Nanobody design against a bacterial Rrf2 family transcriptional regulator

Target sequence: MDVIRRNTDYAVRLMVHLAKHYGNGPASTRASATKEHVPYQLACKLMQKLNNAKLVTSCMGPKGGFVLATAPSKISLLDIVEVIQGPVNLNRCLMSEDICPQQTNCAVRGKLAILQKNINSGIAAITLDELSQKGPKNKLVRNTKRRKQ

Starting nanobody, numbered sequentially along the chain: QVQLQESGGGTVQPGGSLKLSCSAAPEIADRIRTYGWFRQAPGQEREFVAGIRWYLGSTYYADSVKGRFTISRDNAMNAVYLQMNSVKAEDTAVYYCAARKLYAELLKPEDADYWGQGTQVTVSS

Computed backbone of the complex, before any changes:
Amino acid sequence: MDVIRRNTDYAVRLMVHLAKHYGNGPASTRASATKEHVPYQLACKLMQKLNNAKLVTSCMGPKGGFVLATAPSKISLLDIVEVIQGPVNLNRCLMSEDICPQQTNCAVRGKLAILQKNINSGIAAITLDELSQKGPKNKLVRNTKRRKQ
Amino acid sequence: QVQLQESGGGTVQPGGSLKLSCSAAPEIADRIRTYGWFRQAPGQEREFVAGIRWYLGSTYYADSVKGRFTISRDNAMNAVYLQMNSVKAEDTAVYYCAARKLYAELLKPEDADYWGQGTQVTVSS
């Protein structure tokens, strides 16, 4: 199961690009998309979603583009995920009480709600600054060449 | 509909203590990622006081209240508190609870998605 959808993965890459250039002026969407291998038209749509959520700010003029709205250390991976794909839910019972037939006393829903909070806390703890560091590479080996869109 | 509800305001002597509470309506509580307290004195603009990021509980404060005020949360009650200690005359204001749907810090009134109606705090002898 891909908790992080393909468009969200692209948005994270674009945000990492902006973070690496934080303080060095705006980055154009075309340059960011080229560097991060994101289709240009999709990068434009993702940057607009991020701008509407006030995670980035547009800058006008011939050297215009986007900058991060705040320091990379203050931007959470959870913000990017929820802006692009919405809240991450473990199952349908966590989406609303009306979906689960065992609403009030469902032990399964109760345990999954606790797990959901732990997952959200884990995602929230990852900052854009950390994602922009040149550190050890992800040790997990990817088993597929593409992600579901 | 009231989305955030403040309570605990009132009159307190200088140097005294007061605890404000804020609860979120159930229909919005799961969307909130950051809470903040703002205040507005007569003739002044609404200003940031304290904030808390929900999942990790990280707190941040205006310089004018650091060391005197403490923001905290109760996950079970979906509630946020502002403990005001060593209060001063300049702390007299209407205190507003605010909330944001993003995990980012809530420092500016325009970044709030939800507001309470406010509760009066008066520091007088």

Every structure and every effect on binding described here comes from computation, not from an experiment.

Trial 1. Would the binder bind better or worse after L102->P in CDR3? Prediction: Much worse. Leucine rests against target D79, but with proline the binder finds no reliable pose. Proline shortens the side chain and constrains the backbone, and either could unsettle the loop. The starting design remains the best design so far.

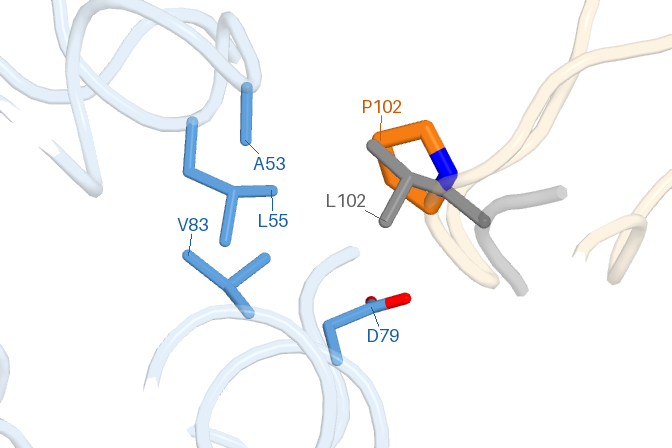
L102->P near target A53, L55, D79 and V83, with the old side chain gray, the new one orange and target residues blue. The close-ups each come from a single predicted structure, whose polar contacts are dashed; the discussion ignores those that don't recur across predictions.

Trial 2. If L102->T and A104->S in CDR3 were the only differences from the best design so far, would binding remain the same? Prediction: No, it would fall sharply. Both original residues meet target D79, A104 through a backbone hydrogen bond, whereas the variant cannot be placed with confidence. Added polarity may be unwelcome here, though the two effects cannot be separated. Both changes are dropped.

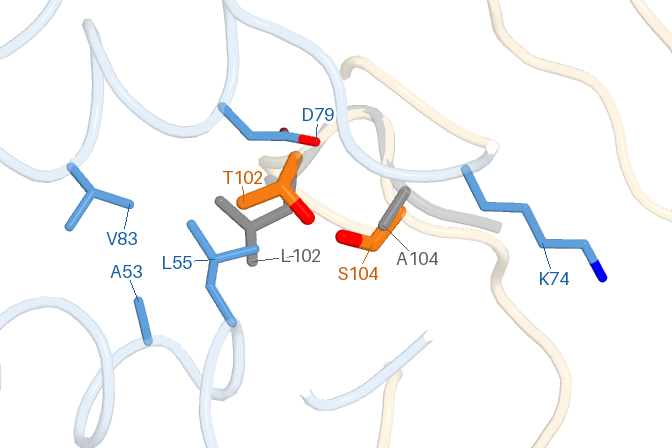
L102->T and A104->S, laid onto the earlier pose, near target L55, K74 and D79.

Trial 3. Does D113->L in CDR3 damage binding to the target? Prediction: It doesn't; binding improves. Neither residue holds a lasting contact with the target. Elsewhere, binder Y103 gains contact with target L78, and binder E105 stops packing against target K74. Removing the charge may act indirectly through the loop's shape. The change is carried forward.

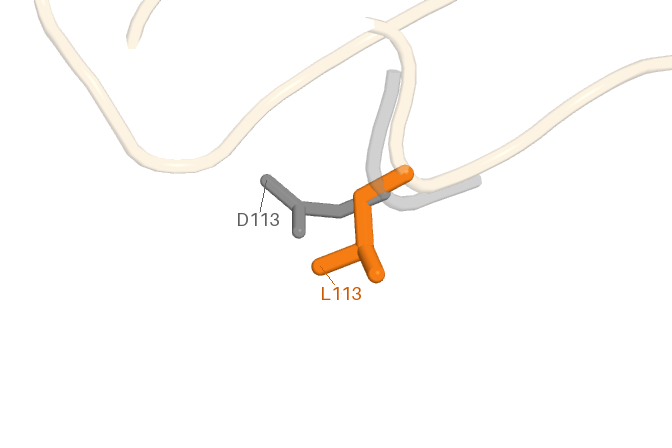
D113->L, with no target residue close enough to draw.

Trial 4. Would binding be better or worse after R33->D in CDR1 and Y103->K in CDR3? Prediction: Far worse. R33 forms a salt bridge with target E82, while Y103 lies against target S76, L78 and A124 and makes a backbone hydrogen bond to D79. The variant has no dependable pose. Aspartate could repel E82, and lysine could put a charge on a largely nonpolar patch. Neither is kept.

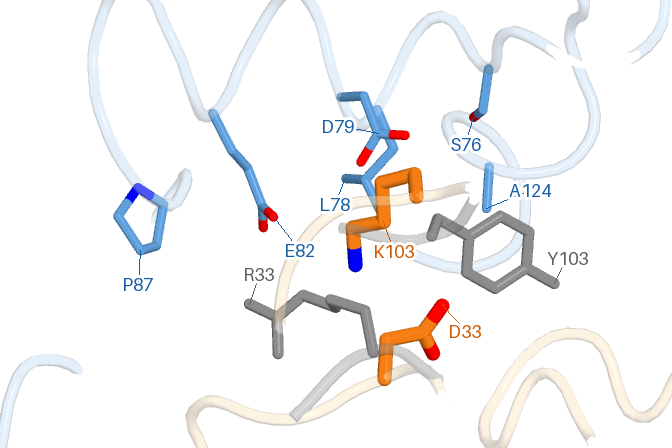
R33->D and Y103->K, laid onto the earlier pose, near target S76, L78, D79, E82 and A124.

Trial 5. With A104->I as the only difference, would binding stay the same? Prediction: No, it would increase. Alanine's backbone hydrogen bond to target D79 gives way to isoleucine's contact with target T70, and binder Y55 gains a backbone hydrogen bond to target S121. The larger nonpolar side chain probably fills space that alanine leaves open. This becomes the best design so far.

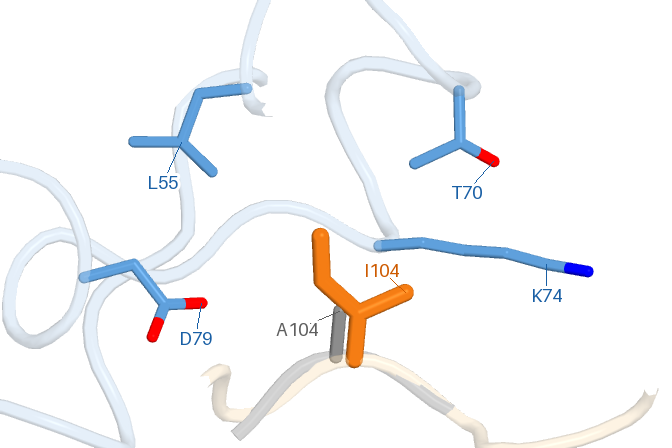
A104->I near target L55, T70, K74 and D79.

Trial 6. Do R53->K in CDR2 and Y103->L in CDR3 harm binding? Prediction: They don't; binding improves. R53 only grazes target K74, and lysine makes no persistent contact. At 103, leucine keeps tyrosine's contacts with target S76 and A124 and the backbone hydrogen bond to D79, while also nestling against L78 and D79. Binder E110 gains a backbone hydrogen bond to target K54, and binder Y55 loses its bond to target S121. A snugger leucine is a plausible explanation, but neither change is tested alone. Both are carried forward.

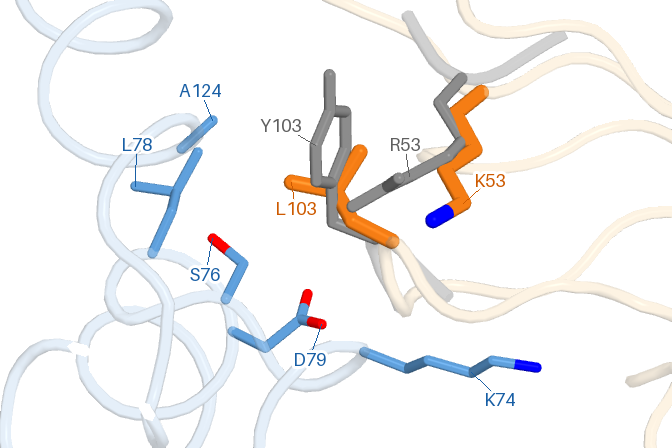
R53->K and Y103->L near target K74, S76, L78, D79 and A124.

Trial 7. Would the binder bind better or worse after K101->R in CDR3? Prediction: Neither, it should be similar. Both positive side chains merely brush target D79, which may be why the swap matters little, even though binder E110 loses its bond to target K54. Lysine stays.

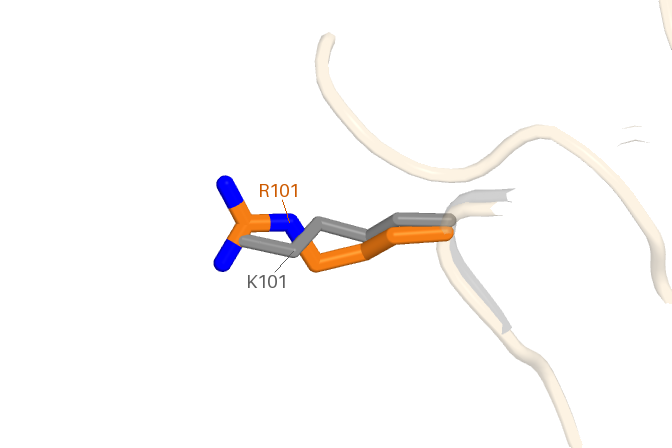
K101->R, with no target residue close enough to draw.

Trial 8. If Y55->W in CDR2 and K108->R in CDR3 were the only differences, would binding remain the same? Prediction: Yes, roughly. Tyrosine covers target L78, N120, S121 and A124 and hydrogen-bonds to N120. Tryptophan covers L78, K117, N120 and A124 and makes a backbone hydrogen bond to S121, so one large ring seems able to replace another. Neither residue at 108 engages the target consistently. The pair is not adopted.

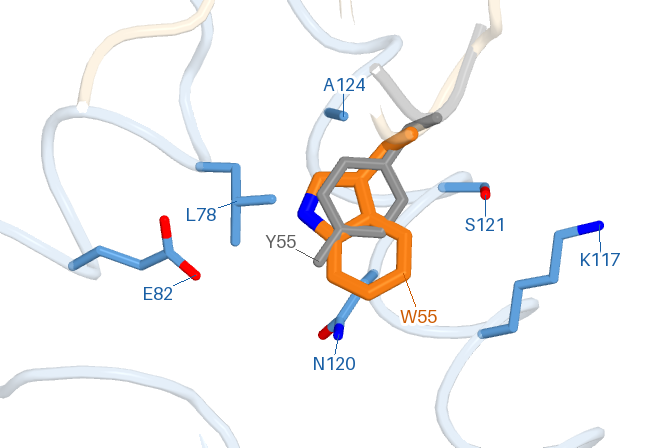
Y55->W near target L78, K117, N120, S121 and A124.

Trial 9. Does A29->V in CDR1 damage binding? Prediction: It doesn't; binding is stable. Neither side chain has a regular partner on the target, so the extra bulk presumably has little to act on. Alanine stays.

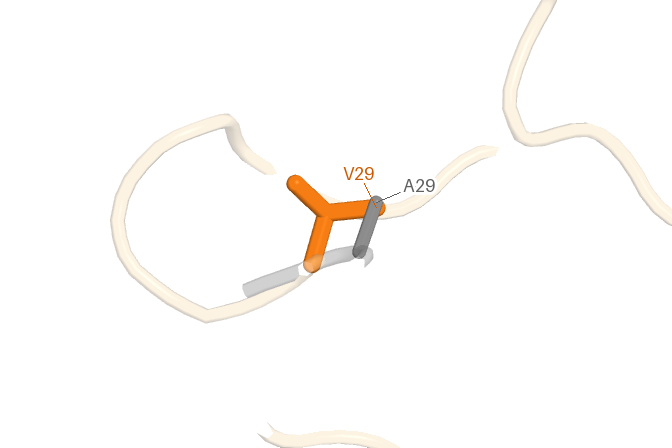
A29->V, with no target residue close enough to draw.

Trial 10. Would binding be better or worse after E105->W in CDR3? Prediction: Much worse. Glutamate forms a salt bridge with target K74, whereas tryptophan leans on target K54 with the binder in a different pose. Losing the charge pair, or making room for the ring, probably undoes the original arrangement. Glutamate stays.

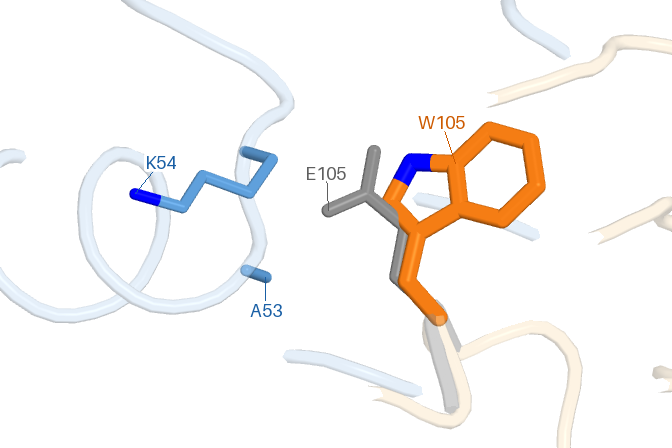
E105->W near target A53 and K54, with the old binder laid onto the new pose.

Trial 11. With Y55->F and L103->A as the only differences, would binding hold level? Prediction: No, it would drop steeply. Phenylalanine still meets target L78, N120 and S121, but loses A124 and, lacking a hydroxyl, the hydrogen bond to N120. Alanine keeps the backbone bond to target D79 but none of leucine's packing. Both changes give up A124, and either or both could cause the decline. They are discarded.

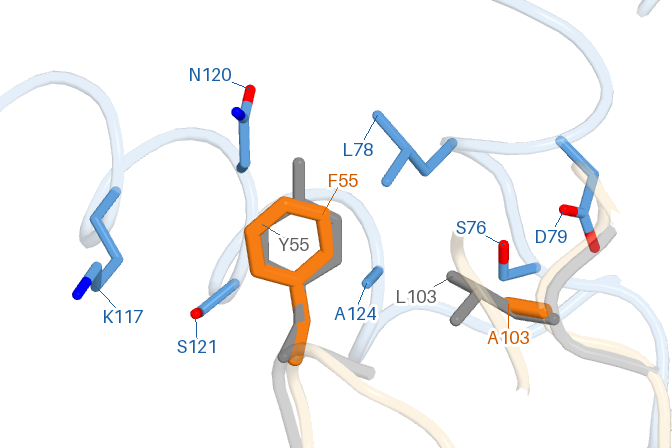
Y55->F and L103->A near target S76, L78, D79, N120, S121 and A124.

Trial 12. Does R33->N weaken binding? Prediction: It does; binding suffers badly. The salt bridge to target E82 becomes a neutral hydrogen bond. Binder L103 no longer packs against target D79, and binder E110 loses its bond to target K54. New contacts from binder Y55 to target S121 and binder N75 to target K117 do not compensate. Arginine's charge and reach appear to matter, and it stays.

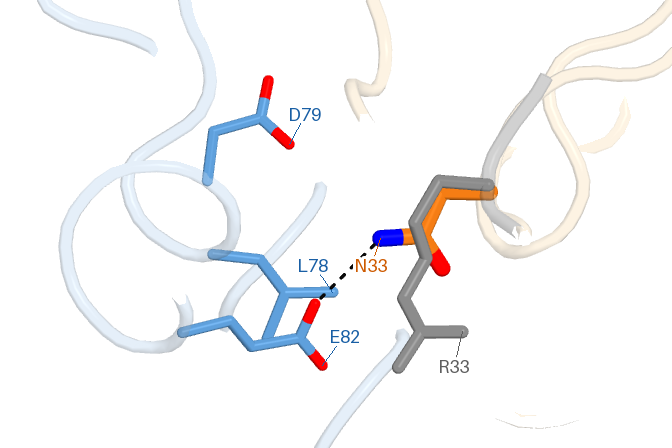
R33->N near target L78, D79 and E82.

Trial 13. Would the binder bind better or worse after Y55->M? Prediction: Worse. Methionine reaches target L78 and N120 but gives up S121, A124 and the hydrogen bond. Binder L56 also slips from target A125, and binder L103 stops packing against target D79. A slim, flexible chain seems to cover this helical surface less well than a ring. Tyrosine stays.

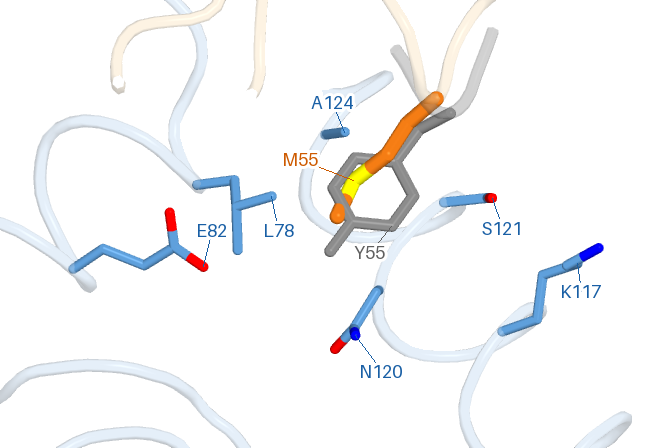
Y55->M near target L78, N120, S121 and A124.

Trial 14. If L102->D were the only difference, would binding remain the same? Prediction: No, it would decrease greatly. Leucine now sits against target L55 as well as D79, while the aspartate variant cannot be placed reliably. A negative charge probably suits neither the greasy L55 nor the acidic D79. Together with the proline and threonine variants, this suggests a need for leucine's nonpolar bulk, which is retained.

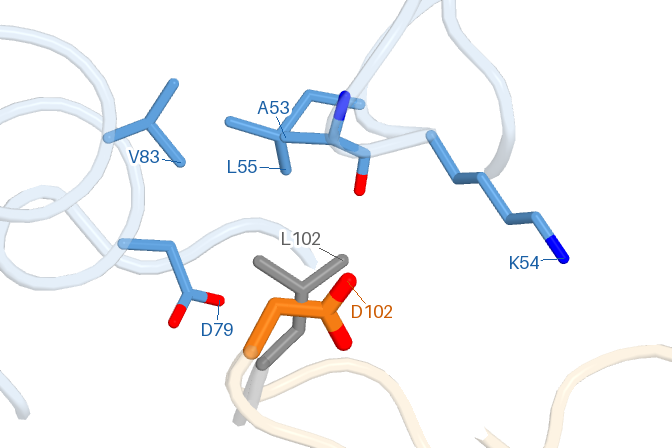
L102->D, laid onto the earlier pose, near target A53, L55, D79 and V83.

Trial 15. Does I104->Y damage binding to the target? Prediction: It does, severely. Tyrosine keeps the contact with target T70 and adds packing against target L55, a hydrogen bond to the backbone of K54 and a bond from its own backbone to D79. These richer contacts do not explain the loss; the ring may simply be too large to fit comfortably. Isoleucine stays.

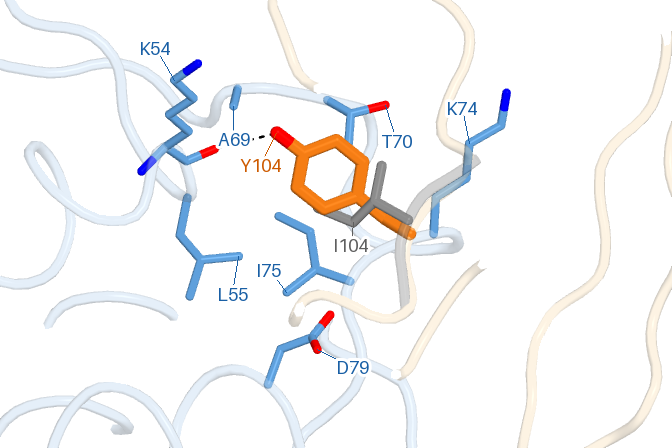
I104->Y near target K54, L55, T70 and D79.

Trial 16. Would binding be better or worse after R33->M and L103->F? Prediction: Far worse. Methionine lies against target L78 and E82 but cannot form a salt bridge. Phenylalanine keeps target S76, A124 and the backbone bond to D79, yet loses the packing against L78 and D79. Binder I104 leaves target T70, while binder Y55 gains a backbone bond to target S121. The lost charge fits the asparagine result, but the ring may also contribute. Neither is kept.

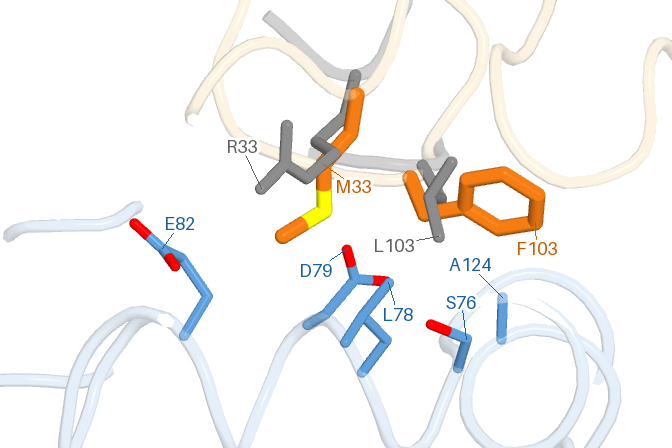
R33->M and L103->F near target S76, L78, D79, E82 and A124.

Trial 17. With Y55->K as the only difference, would binding stay the same? Prediction: No, it would decrease. Lysine offers a hydrogen bond to target S121 in place of all of tyrosine's contacts. Binder R31 picks up target P87, but binder L56 loses target A125 and binder L103 stops packing against target D79. As with methionine, the missing ring is a likely cause. Tyrosine stays.

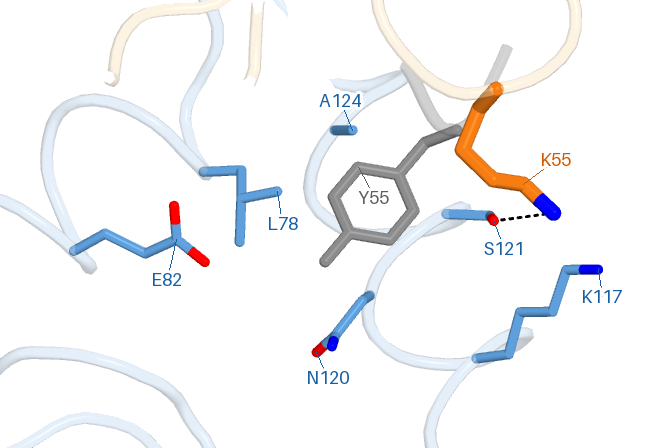
Y55->K near target L78, N120, S121 and A124.

Trial 18. Do L103->F and I104->L harm binding? Prediction: They do; binding suffers heavily. Phenylalanine again loses the packing against target L78 and D79, and leucine at 104 trades target T70 for L55 and I75. Binder D111 gains a salt bridge with target K54, to no avail. Side-chain shape seems to matter in this stretch, though neither change can be blamed alone. Both are dropped.

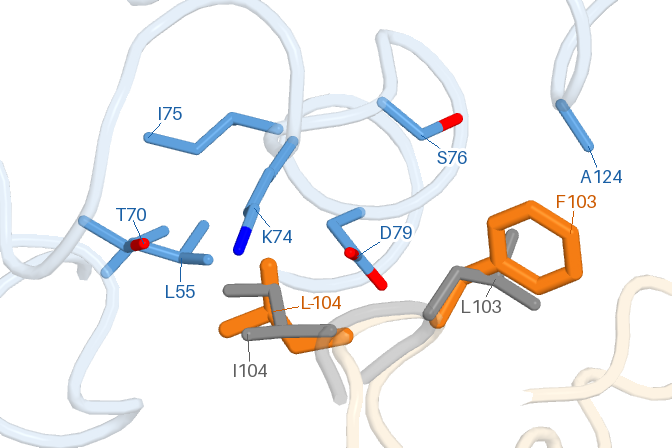
L103->F and I104->L near target L55, T70, I75, S76, D79 and A124.

The best design overall comes from trial 6 and carries R53->K, Y103->L, A104->I and D113->L. It is predicted to bind far better than the start, with a confidently modelled interface.

Final sequence: QVQLQESGGGTVQPGGSLKLSCSAAPEIADRIRTYGWFRQAPGQEREFVAGIKWYLGSTYYADSVKGRFTISRDNAMNAVYLQMNSVKAEDTAVYYCAARKLLIELLKPEDALYWGQGTQVTVSS

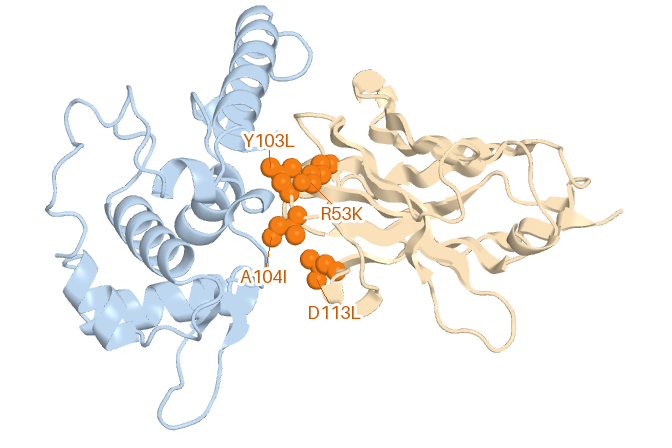
The final complex, with the target pale blue, the binder pale orange and the side chains that differ from the start as orange spheres.

Against this target, the predictions favor an aliphatic run in the binder's CDR3: L102 against target L55 and D79, L103 against target S76, L78, D79 and A124, and I104 against target T70. They also favor a large aromatic residue with a hydrogen-bonding group at binder position 55, covering target L78, N120 and A124, with binder L56 alongside on target S121 and A125. Two charge pairs complete the main interface, binder R33 with target E82 and binder E105 with target K74. Leucine is preferred to aspartate at binder position 113, apparently for indirect reasons.

The predictions argue against breaking either charge pair, placing proline or aspartate at binder position 102, replacing the ring at 55 with a flexible chain, or enlarging 104 to tyrosine. Phenylalanine at 103 also looks unfavorable, although it appears only alongside other changes.